Side-chain swaps in a minibinder designed against a NifU family protein

The target, a NifU family protein from Actinomycetota or possibly one domain of it, has the sequence: MSGRRQPDIESVVSALHPFSSGLEADGYTLQVGLADGEGLCVEIVAGPEACEDCLIPKEMFTQMIVSTLDSKGLAFERVTLVYPNDRN

The starting binder, 90 residues long, has the sequence: GLNELKKAVAKELAAIFAEAIKQLKEGKIDKEEAKKIIFKDSLEFLKGIINDKDLDSDEKTELLLVIMIQYKKGAKKIKKVAEELEEEND

In silico complex, binder last:
């Protein structure tokens, strides 16, 4: 039985490119990584002149990300969105 | 088509946000209340798009981008107006 494979990083990046392109205009970089347990981590990294008030609410963007990935057959068990202000 | 739908979504959100910004300028709501309004209305549009069975994945993505752009414009305007109001009270 061929196993079900997790979506690869390149496929996820391609699917999210419309959103990441807009973020780059505001000075943010979107990075993706696989997390333990078939999860996806999407991290938003602020550049030197990032527009701090240009990020949409995390709840909205998470739903946009999940919906986009689901519609393209790239669903994950769990999606975590990390904003720059979530850390110290 | 899709371009007409994108324009309609942008126009309707811009009108909703303009009303929230007007109320902020008039002192009827504060900055946090204005942000709640634009968040709540944007989320309703987002949910409508996600659940629309007549849209394919690429069409949904383009409309979600419209919401993202309009929200950012509204949020920036709320911040600018709130800062202007603070300067007037200086």
């Amino acid at each position: 039985m061929s196993g079900r494979r997790q979506p690869d990083i390149e496929s996820v990046v391609s699917a999210l490119h419309p959103f990441s392109s807009g973020l780059e205009a505001d000075g943010y970089t979107l990075q993706v990584g696989l997390a333990d347990g078939e999860g996806l981590c999407v991290e938003i990294v602020a550049g030197p002149e990032a527009c701090e008030d240009c990020l949409i609410p995390k709840e909205m963007f998470t739903q946009m990300i999940v919906s986009t990935l689901d519609s393209k057959g790239l669903a994950f068990e769990r999606v975590t969105l990390v904003y720059p202000n979530d850390r110290n | 088509g899709l371009n007409e739908l994108k324009k309609a979504v942008a126009k309707e959100l811009a009108a909703i946000f303009a009303e929230a910004i007007k109320q902020l300028k008039e002192g009827k709501i504060d900055k946090e209340e204005a942000k709640k309004i634009i968040f709540k209305d944007s989320l309703e549009f987002l949910k409508g798009i996600i659940n629309d069975k007549d849209l394919d994945s690429d069409e949904k993505t383009e409309l979600l981008l419209v919401i993202m752009i309009q929200y950012k414009k509204g949020a920036k305007k709320i911040k600018k107006v709130a800062e202007e109001l603070e300067e007037e009270n200086d």

The site is largely nonpolar, formed by the target's helical residues Pro18, Phe19, Met60, Phe61 and Met64 and its loop residues Ile56 and Pro57. Polar groups around it include Asp26, Asp53, Glu59, Gln63, Ser67, Thr68, Ser71 and Lys72. The binder meets this surface with its second and third helices. All structures and binding effects here are computed, not measured, and may be mistaken. Each step alters the baseline, the best design so far. Swapped residues always belong to the binder, and the residues they contact to the target.

The first step is Leu65→Ile, where the third-helix leucine rests against Pro18 and Phe19. The predicted effect on binding is neutral, and the baseline stands. Isoleucine keeps both partners, as might be expected of an equally large nonpolar side chain.

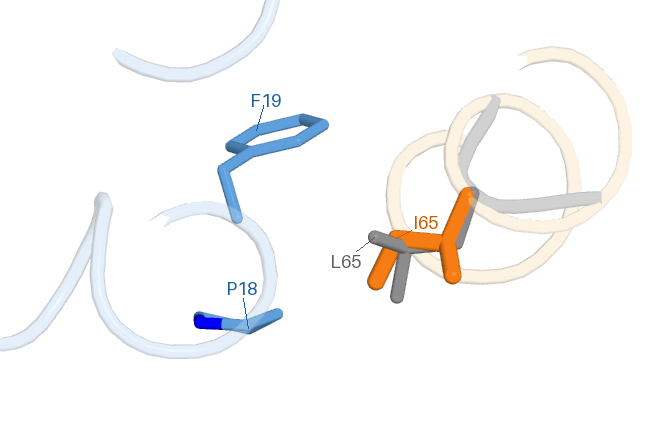
Leu65→Ile beside the target's Pro18 and Phe19, with the old side chain gray, the new one orange and target residues blue. Only one of the repeated predictions is pictured each time, with dashes for its possible hydrogen bonds; the text counts only contacts that most of the models share.

Step 2 combines Ser57→Phe and Leu65→Glu on the third helix. The serine lies against Ser71, and the leucine against Pro18 and Phe19. This variant is predicted to associate far less readily than the baseline and is dropped. Phe57 spreads over Thr68, Ser71 and Lys72, but Glu65 only grazes Pro18. The binder's Asp58 loses its salt bridge to Lys72, and its Ile67 leaves Met64. A carboxylate on a nonpolar patch is a plausible cost, though the phenylalanine may share the blame.

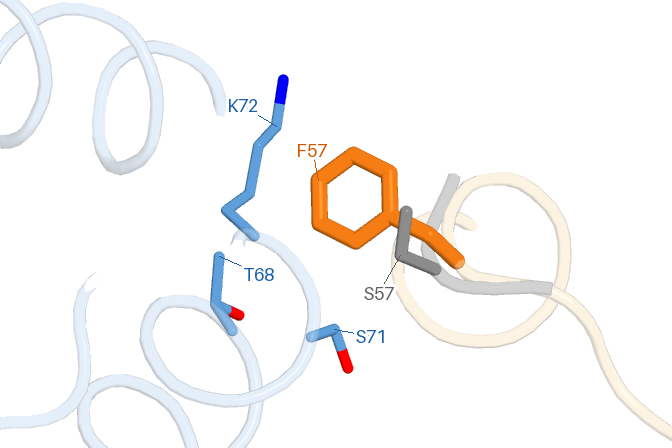
Ser57→Phe with the target's Thr68, Ser71 and Lys72.

Step 3 pairs Asp58→Glu, at the salt bridge to Lys72, with Leu65→Phe, over Pro18 and Phe19. By the model's reckoning, the variant is a weaker binder, so neither swap is kept. Glutamate preserves the bridge, while Phe65 touches Pro18 but not Phe19, and the binder's Met68 loses Phe61. The ring may fit poorly here, although its effect is not isolated.

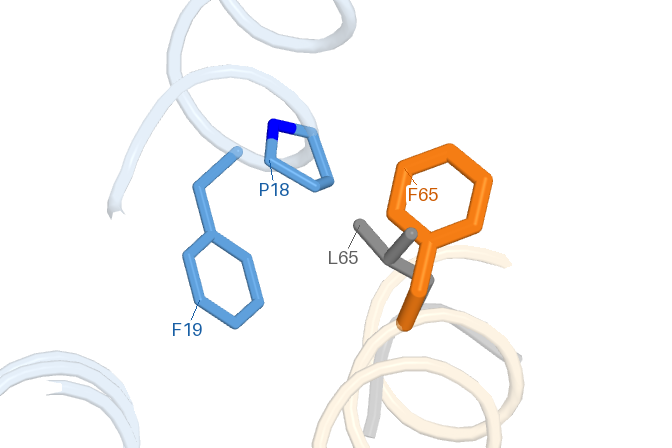
Leu65→Phe with the target's Pro18 and Phe19.

Step 4 makes Ser57→Leu and Asp58→Tyr, replacing the partners of Ser71 and Lys72, respectively. The binder's predicted hold on the target is about unchanged, and the baseline stays. Leu57 reaches Thr68, Ser71 and Lys72, whereas Tyr58 finds no steady partner. The binder's Ile67 and Met68 lose Met64 and Phe61, respectively. Either the salt bridge matters little or the leucine's packing offsets its loss.

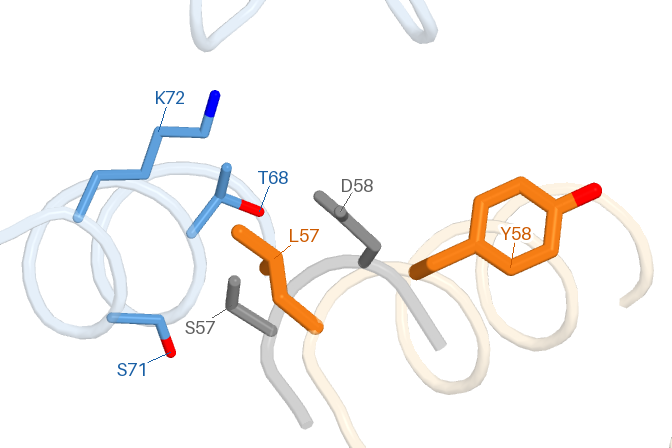
Ser57→Leu and Asp58→Tyr with the target's Thr68, Ser71 and Lys72.

Step 5 joins Leu43→His and Thr61→Leu. The second-helix leucine only skims Glu59, Met60 and Gln63, while the third-helix threonine sits on Pro18 and Phe19. The computed verdict on binding is neutral, and neither swap is retained. His43 settles against the residues that leucine skimmed and hydrogen-bonds to Gln63, and Leu61 keeps the threonine's partners. The binder's Met68 loses Phe61 and its Tyr71 loses Met60, perhaps cancelling any gain.

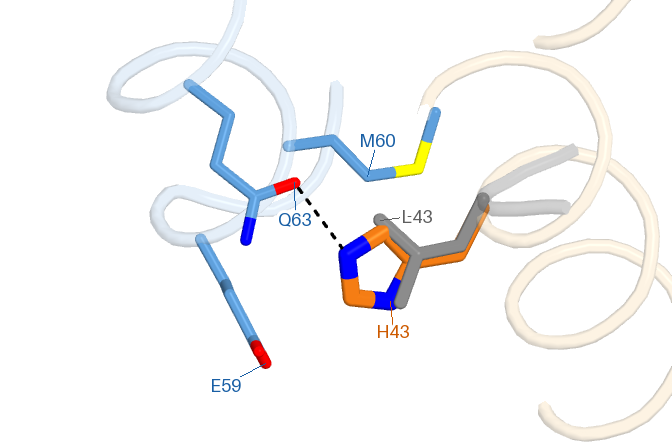
Leu43→His with the target's Glu59, Met60 and Gln63.

Step 6, Leu65→Ala, shortens the side chain facing Pro18 and Phe19. The variant is expected to associate about as readily as the baseline, which remains in place. Alanine still touches both residues. Elsewhere, the binder's Thr61 gains Thr68, its Met68 trades Phe61 for Gly22, and its Ile50 leaves Gln63. Leucine's full bulk appears unnecessary, possibly because the helix can resettle.

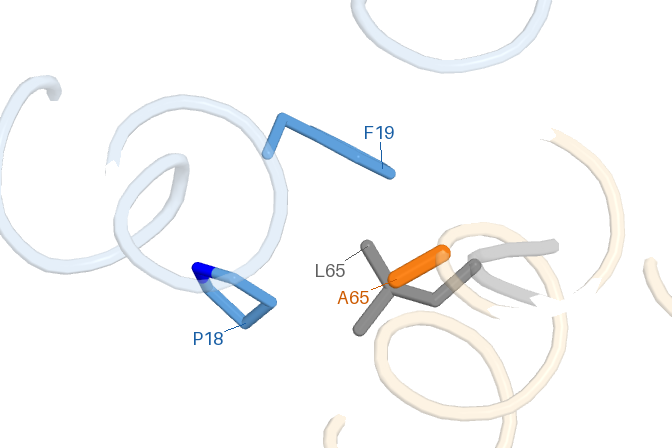
Leu65→Ala with the target's Pro18 and Phe19.

Step 7 is Leu64→Phe, at a third-helix residue lying against Phe19 and Met64. The model rates this variant a stronger binder, and it becomes the baseline. The ring keeps both partners and extends to Ser67, although the binder's Leu46 leaves Gln63 and its Lys79 no longer packs against Asp53. Aromatic rings pack well with phenylalanine and methionine, and the larger side chain probably fills this space more completely.

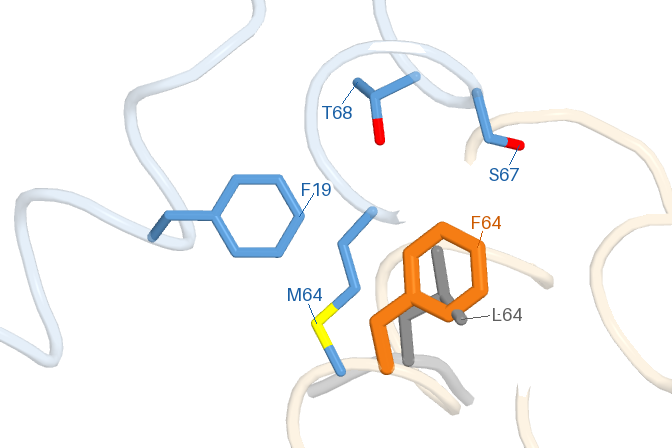
Leu64→Phe with the target's Phe19, Met64, Ser67 and Thr68.

Step 8, Lys47→Gln, replaces a second-helix residue that just brushes Gln63. The modelled grip on the target is essentially unchanged, and lysine stays. Glutamine makes the same glancing contact, suggesting that the charge contributes little.

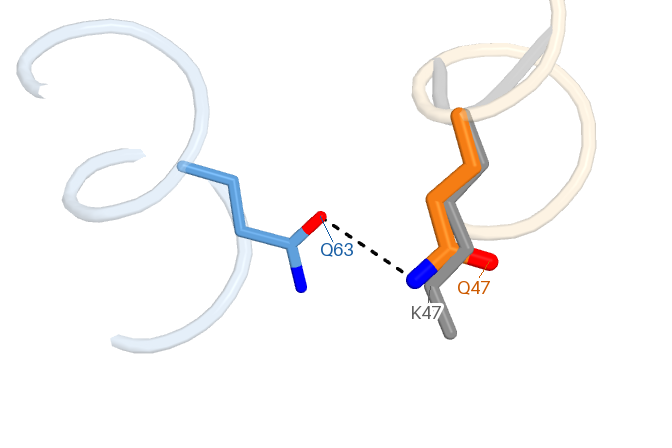
Lys47→Gln with the target's Gln63.

Step 9 is Thr61→Val, which exchanges a hydroxyl for a methyl group next to Pro18 and Phe19. The predicted effect on binding is strongly unfavorable, and the swap is discarded. Valine keeps both partners, but its neighbors shift. The binder's Phe64 leaves Ser67 for Ile56 and Phe61, its Ile67 loses Met64, and its Met68 loses Phe19. The helix may be seated differently, though the contacts do not show why. Loss of the hydroxyl alone is an incomplete explanation, since leucine was tolerated in step 5, with another swap and on the earlier baseline.

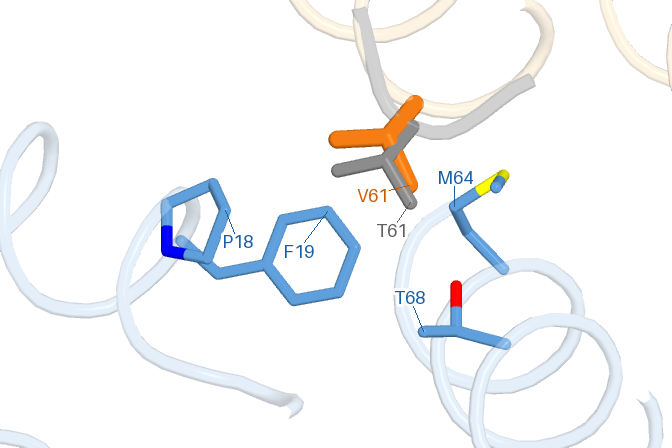
Thr61→Val with the target's Pro18, Phe19, Met64 and Thr68.

Step 10 combines Thr61→Val, over Pro18 and Phe19, with Gly74→Ala, at a third-helix position without steady target contact. The variant is predicted to associate much less readily than the baseline and is set aside. Val61 keeps its partners, Ala74 gains none, and the binder's Phe64 shifts as in step 9. Its Leu46 also loses Met64, and its Leu65 loses Pro18. Valine is the likely cause, and alanine's greater helix propensity brings no rescue.

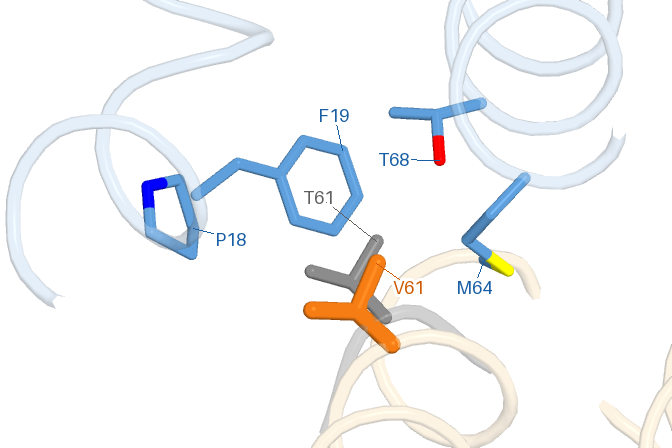
Thr61→Val with the target's Pro18, Phe19, Met64 and Thr68.

Step 11, Lys76→Leu, changes a third-helix residue resting against Asp53. As modelled, the variant is about as good a binder as the baseline and is not adopted. Leucine keeps the contact, and the binder's Lys79 packs against Asp53 again. The charge at position 76 seems dispensable, perhaps because Lys79 is nearby.

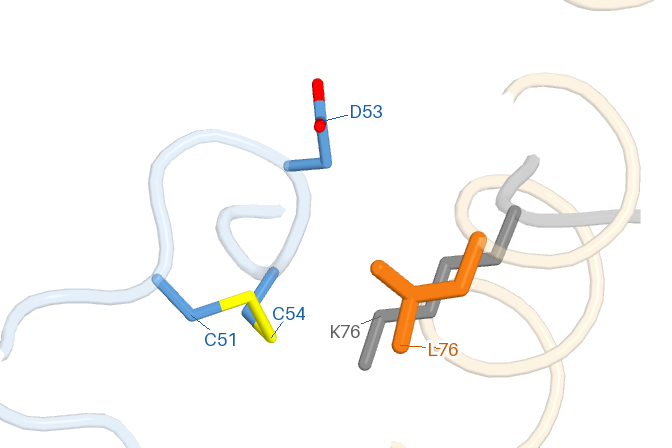
Lys76→Leu with the target's Cys51, Asp53 and Cys54.

Step 12 brings Glu32→Lys and Leu46→Val to the second helix. The glutamate has no steady target contact, while the leucine lies on Met60 and Met64. The computed hold on the target is much the same, leaving the baseline in place. Lys32 gains no partner, and Val46 still reaches both methionines, which probably explains the tolerance. The binder's Phe39 loses Met60, while its Lys79 regains packing against Asp53.

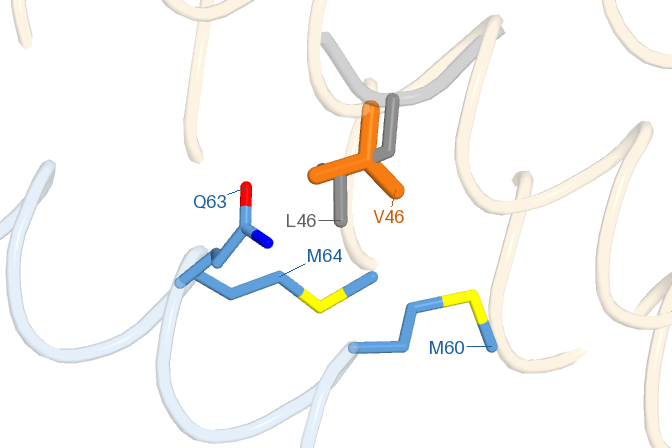
Leu46→Val with the target's Met60, Gln63 and Met64.

Step 13 is Lys25→Arg, on the first helix and away from the target. The predicted effect is neutral, and the swap is not kept. Arginine also makes no steady contact, although the binder's Thr61 loses Phe19. A distant swap that preserves charge presumably has little to act on.

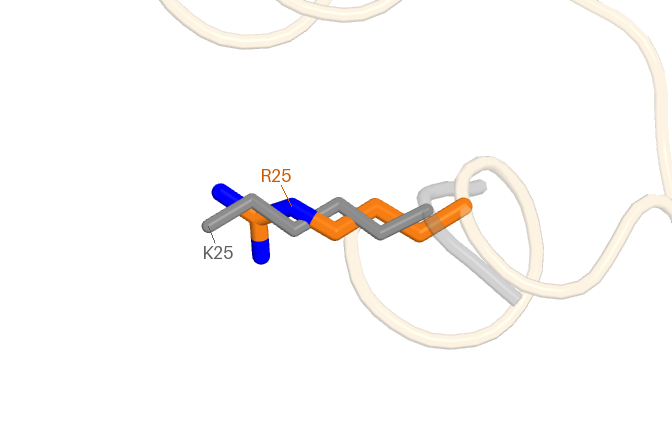
Lys25→Arg, with no target residue near enough to be drawn.

Step 14, Phe39→Tyr, adds a hydroxyl to the second-helix ring that covers Pro57, Glu59 and Met60. The variant is expected to associate about as readily as the baseline, so phenylalanine stays. Tyrosine keeps Pro57 and Met60 but loses Glu59, suggesting that the ring's nonpolar contacts are the ones that count.

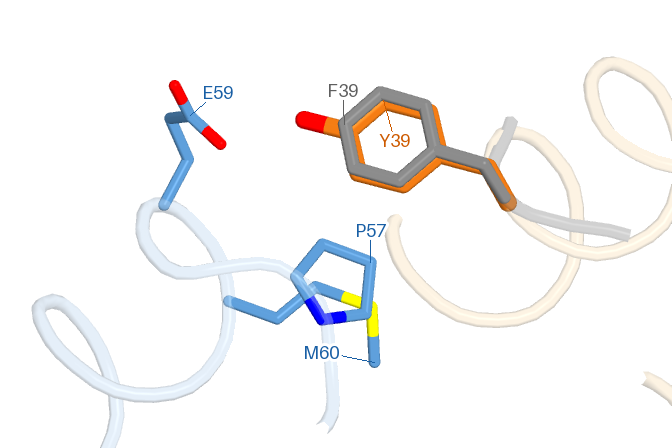
Phe39→Tyr with the target's Pro57, Glu59 and Met60.

Step 15 pairs Ile38→Val with Met68→Ile. The second-helix isoleucine has no steady target contact, whereas the third-helix methionine lies among Phe19, Ile56, Phe61 and Met64. By the model's estimate, the variant is a stronger binder, and both swaps enter the baseline. Val38 gains no partner, and Ile68 keeps the methionine's partners except Phe61. The binder's Leu43 now packs against Glu59, while its Thr61 loses Phe19. A shorter, less flexible side chain at 68 may settle into the site at lower cost, but neither swap is tested alone, and Val38 could act through the binder's fold.

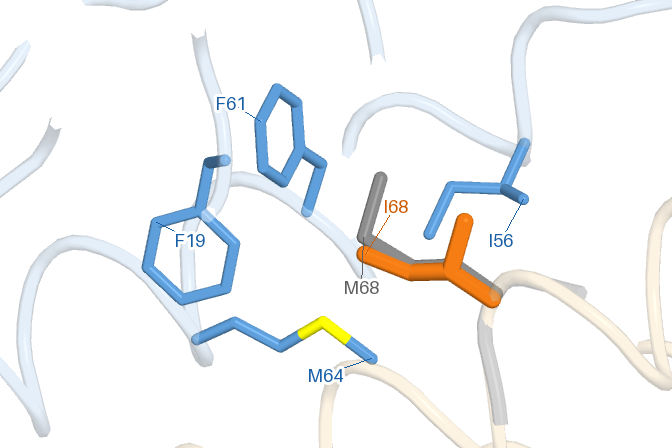
Met68→Ile with the target's Phe19, Ile56, Phe61 and Met64.

Step 16 is Leu46→Ile, at the contact with Met60 and Met64. The binder's predicted hold is about unchanged, and leucine stays. Isoleucine keeps both methionines, whose flexibility may accommodate either shape. The binder's Ser57 gains packing against Ser71, and its Thr61 regains Phe19 and hydrogen-bonds to Thr68, while its Ser42 loses Met60.

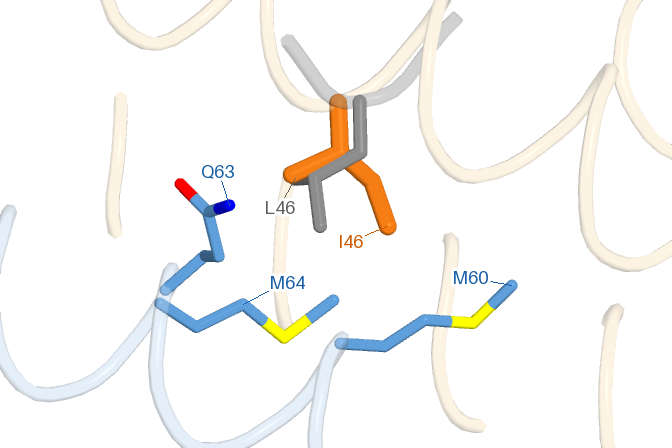
Leu46→Ile with the target's Met60, Gln63 and Met64.

Step 17 tests Leu46→Val alone, again facing Met60 and Met64. The computed effect on binding is neutral, and the baseline stands. Valine reaches both methionines, and the binder's Thr61 and Ser42 respond as in step 16. This position appears indifferent among the branched aliphatic side chains.

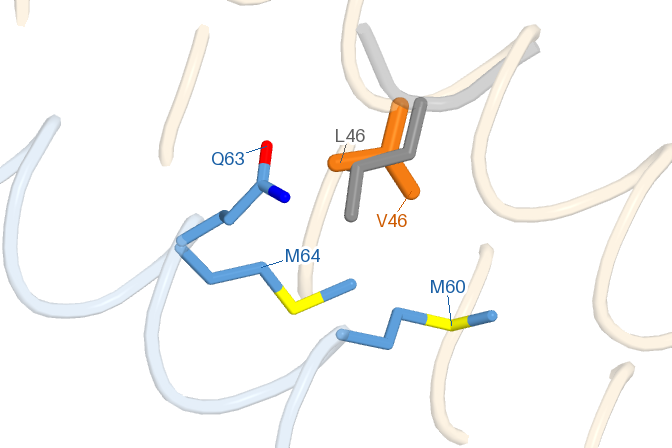
Leu46→Val with the target's Met60, Gln63 and Met64.

Step 18, Phe64→Tyr, modifies the ring lying against Phe19, Met64 and Ser67. The variant is predicted to associate about as readily as the baseline and is not carried forward. Tyrosine keeps these contacts and adds a hydrogen bond to Ser67. That bond may merely repay the cost of taking the hydroxyl out of water.

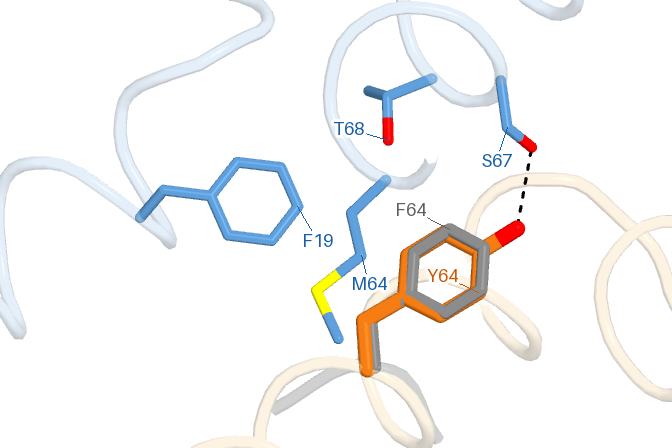
Phe64→Tyr with the target's Phe19, Met64, Ser67 and Thr68.

The best design is the one reached in step 15, carrying Ile38→Val, Leu64→Phe and Met68→Ile. It is predicted to bind far better than the starting design, with a confidently modelled interface. Its sequence is: GLNELKKAVAKELAAIFAEAIKQLKEGKIDKEEAKKIVFKDSLEFLKGIINDKDLDSDEKTELFLVIIIQYKKGAKKIKKVAEELEEEND

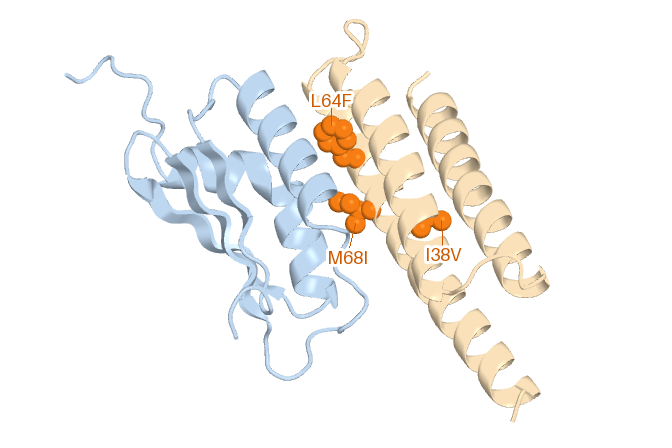
The final complex, with the target pale blue, the binder pale orange and side chains that differ from the start as orange spheres.

For this target, the predictions favor well-fitted nonpolar packing around its Phe19, Ile56, Met60 and Met64. Binder position 64 gives the clearest lesson: an aromatic ring, phenylalanine or tyrosine, spanning Phe19, Met64 and Ser67. Isoleucine is favored at 68, at least alongside Val38. Rings at binder positions 39 and 71 cover the target's Pro57 and Met60, while a branched aliphatic residue at 46 and isoleucine at 67 meet its Met64. Position 65 accepts leucine, isoleucine or alanine against the target's Pro18 and Phe19. At the rim, the binder's Asp58, Lys72 and Lys79 pair with the target's Lys72, Asp26 and Asp53, respectively, though none of these bridges is shown to be essential.

The predictions argue most firmly against valine at binder position 61, where threonine is the safer choice. Glutamate or phenylalanine at 65 also merits caution, although each is tested only with a second swap. Variants that add hydrogen bonds at the rim, or alter only peripheral charges, bring no clear predicted gain.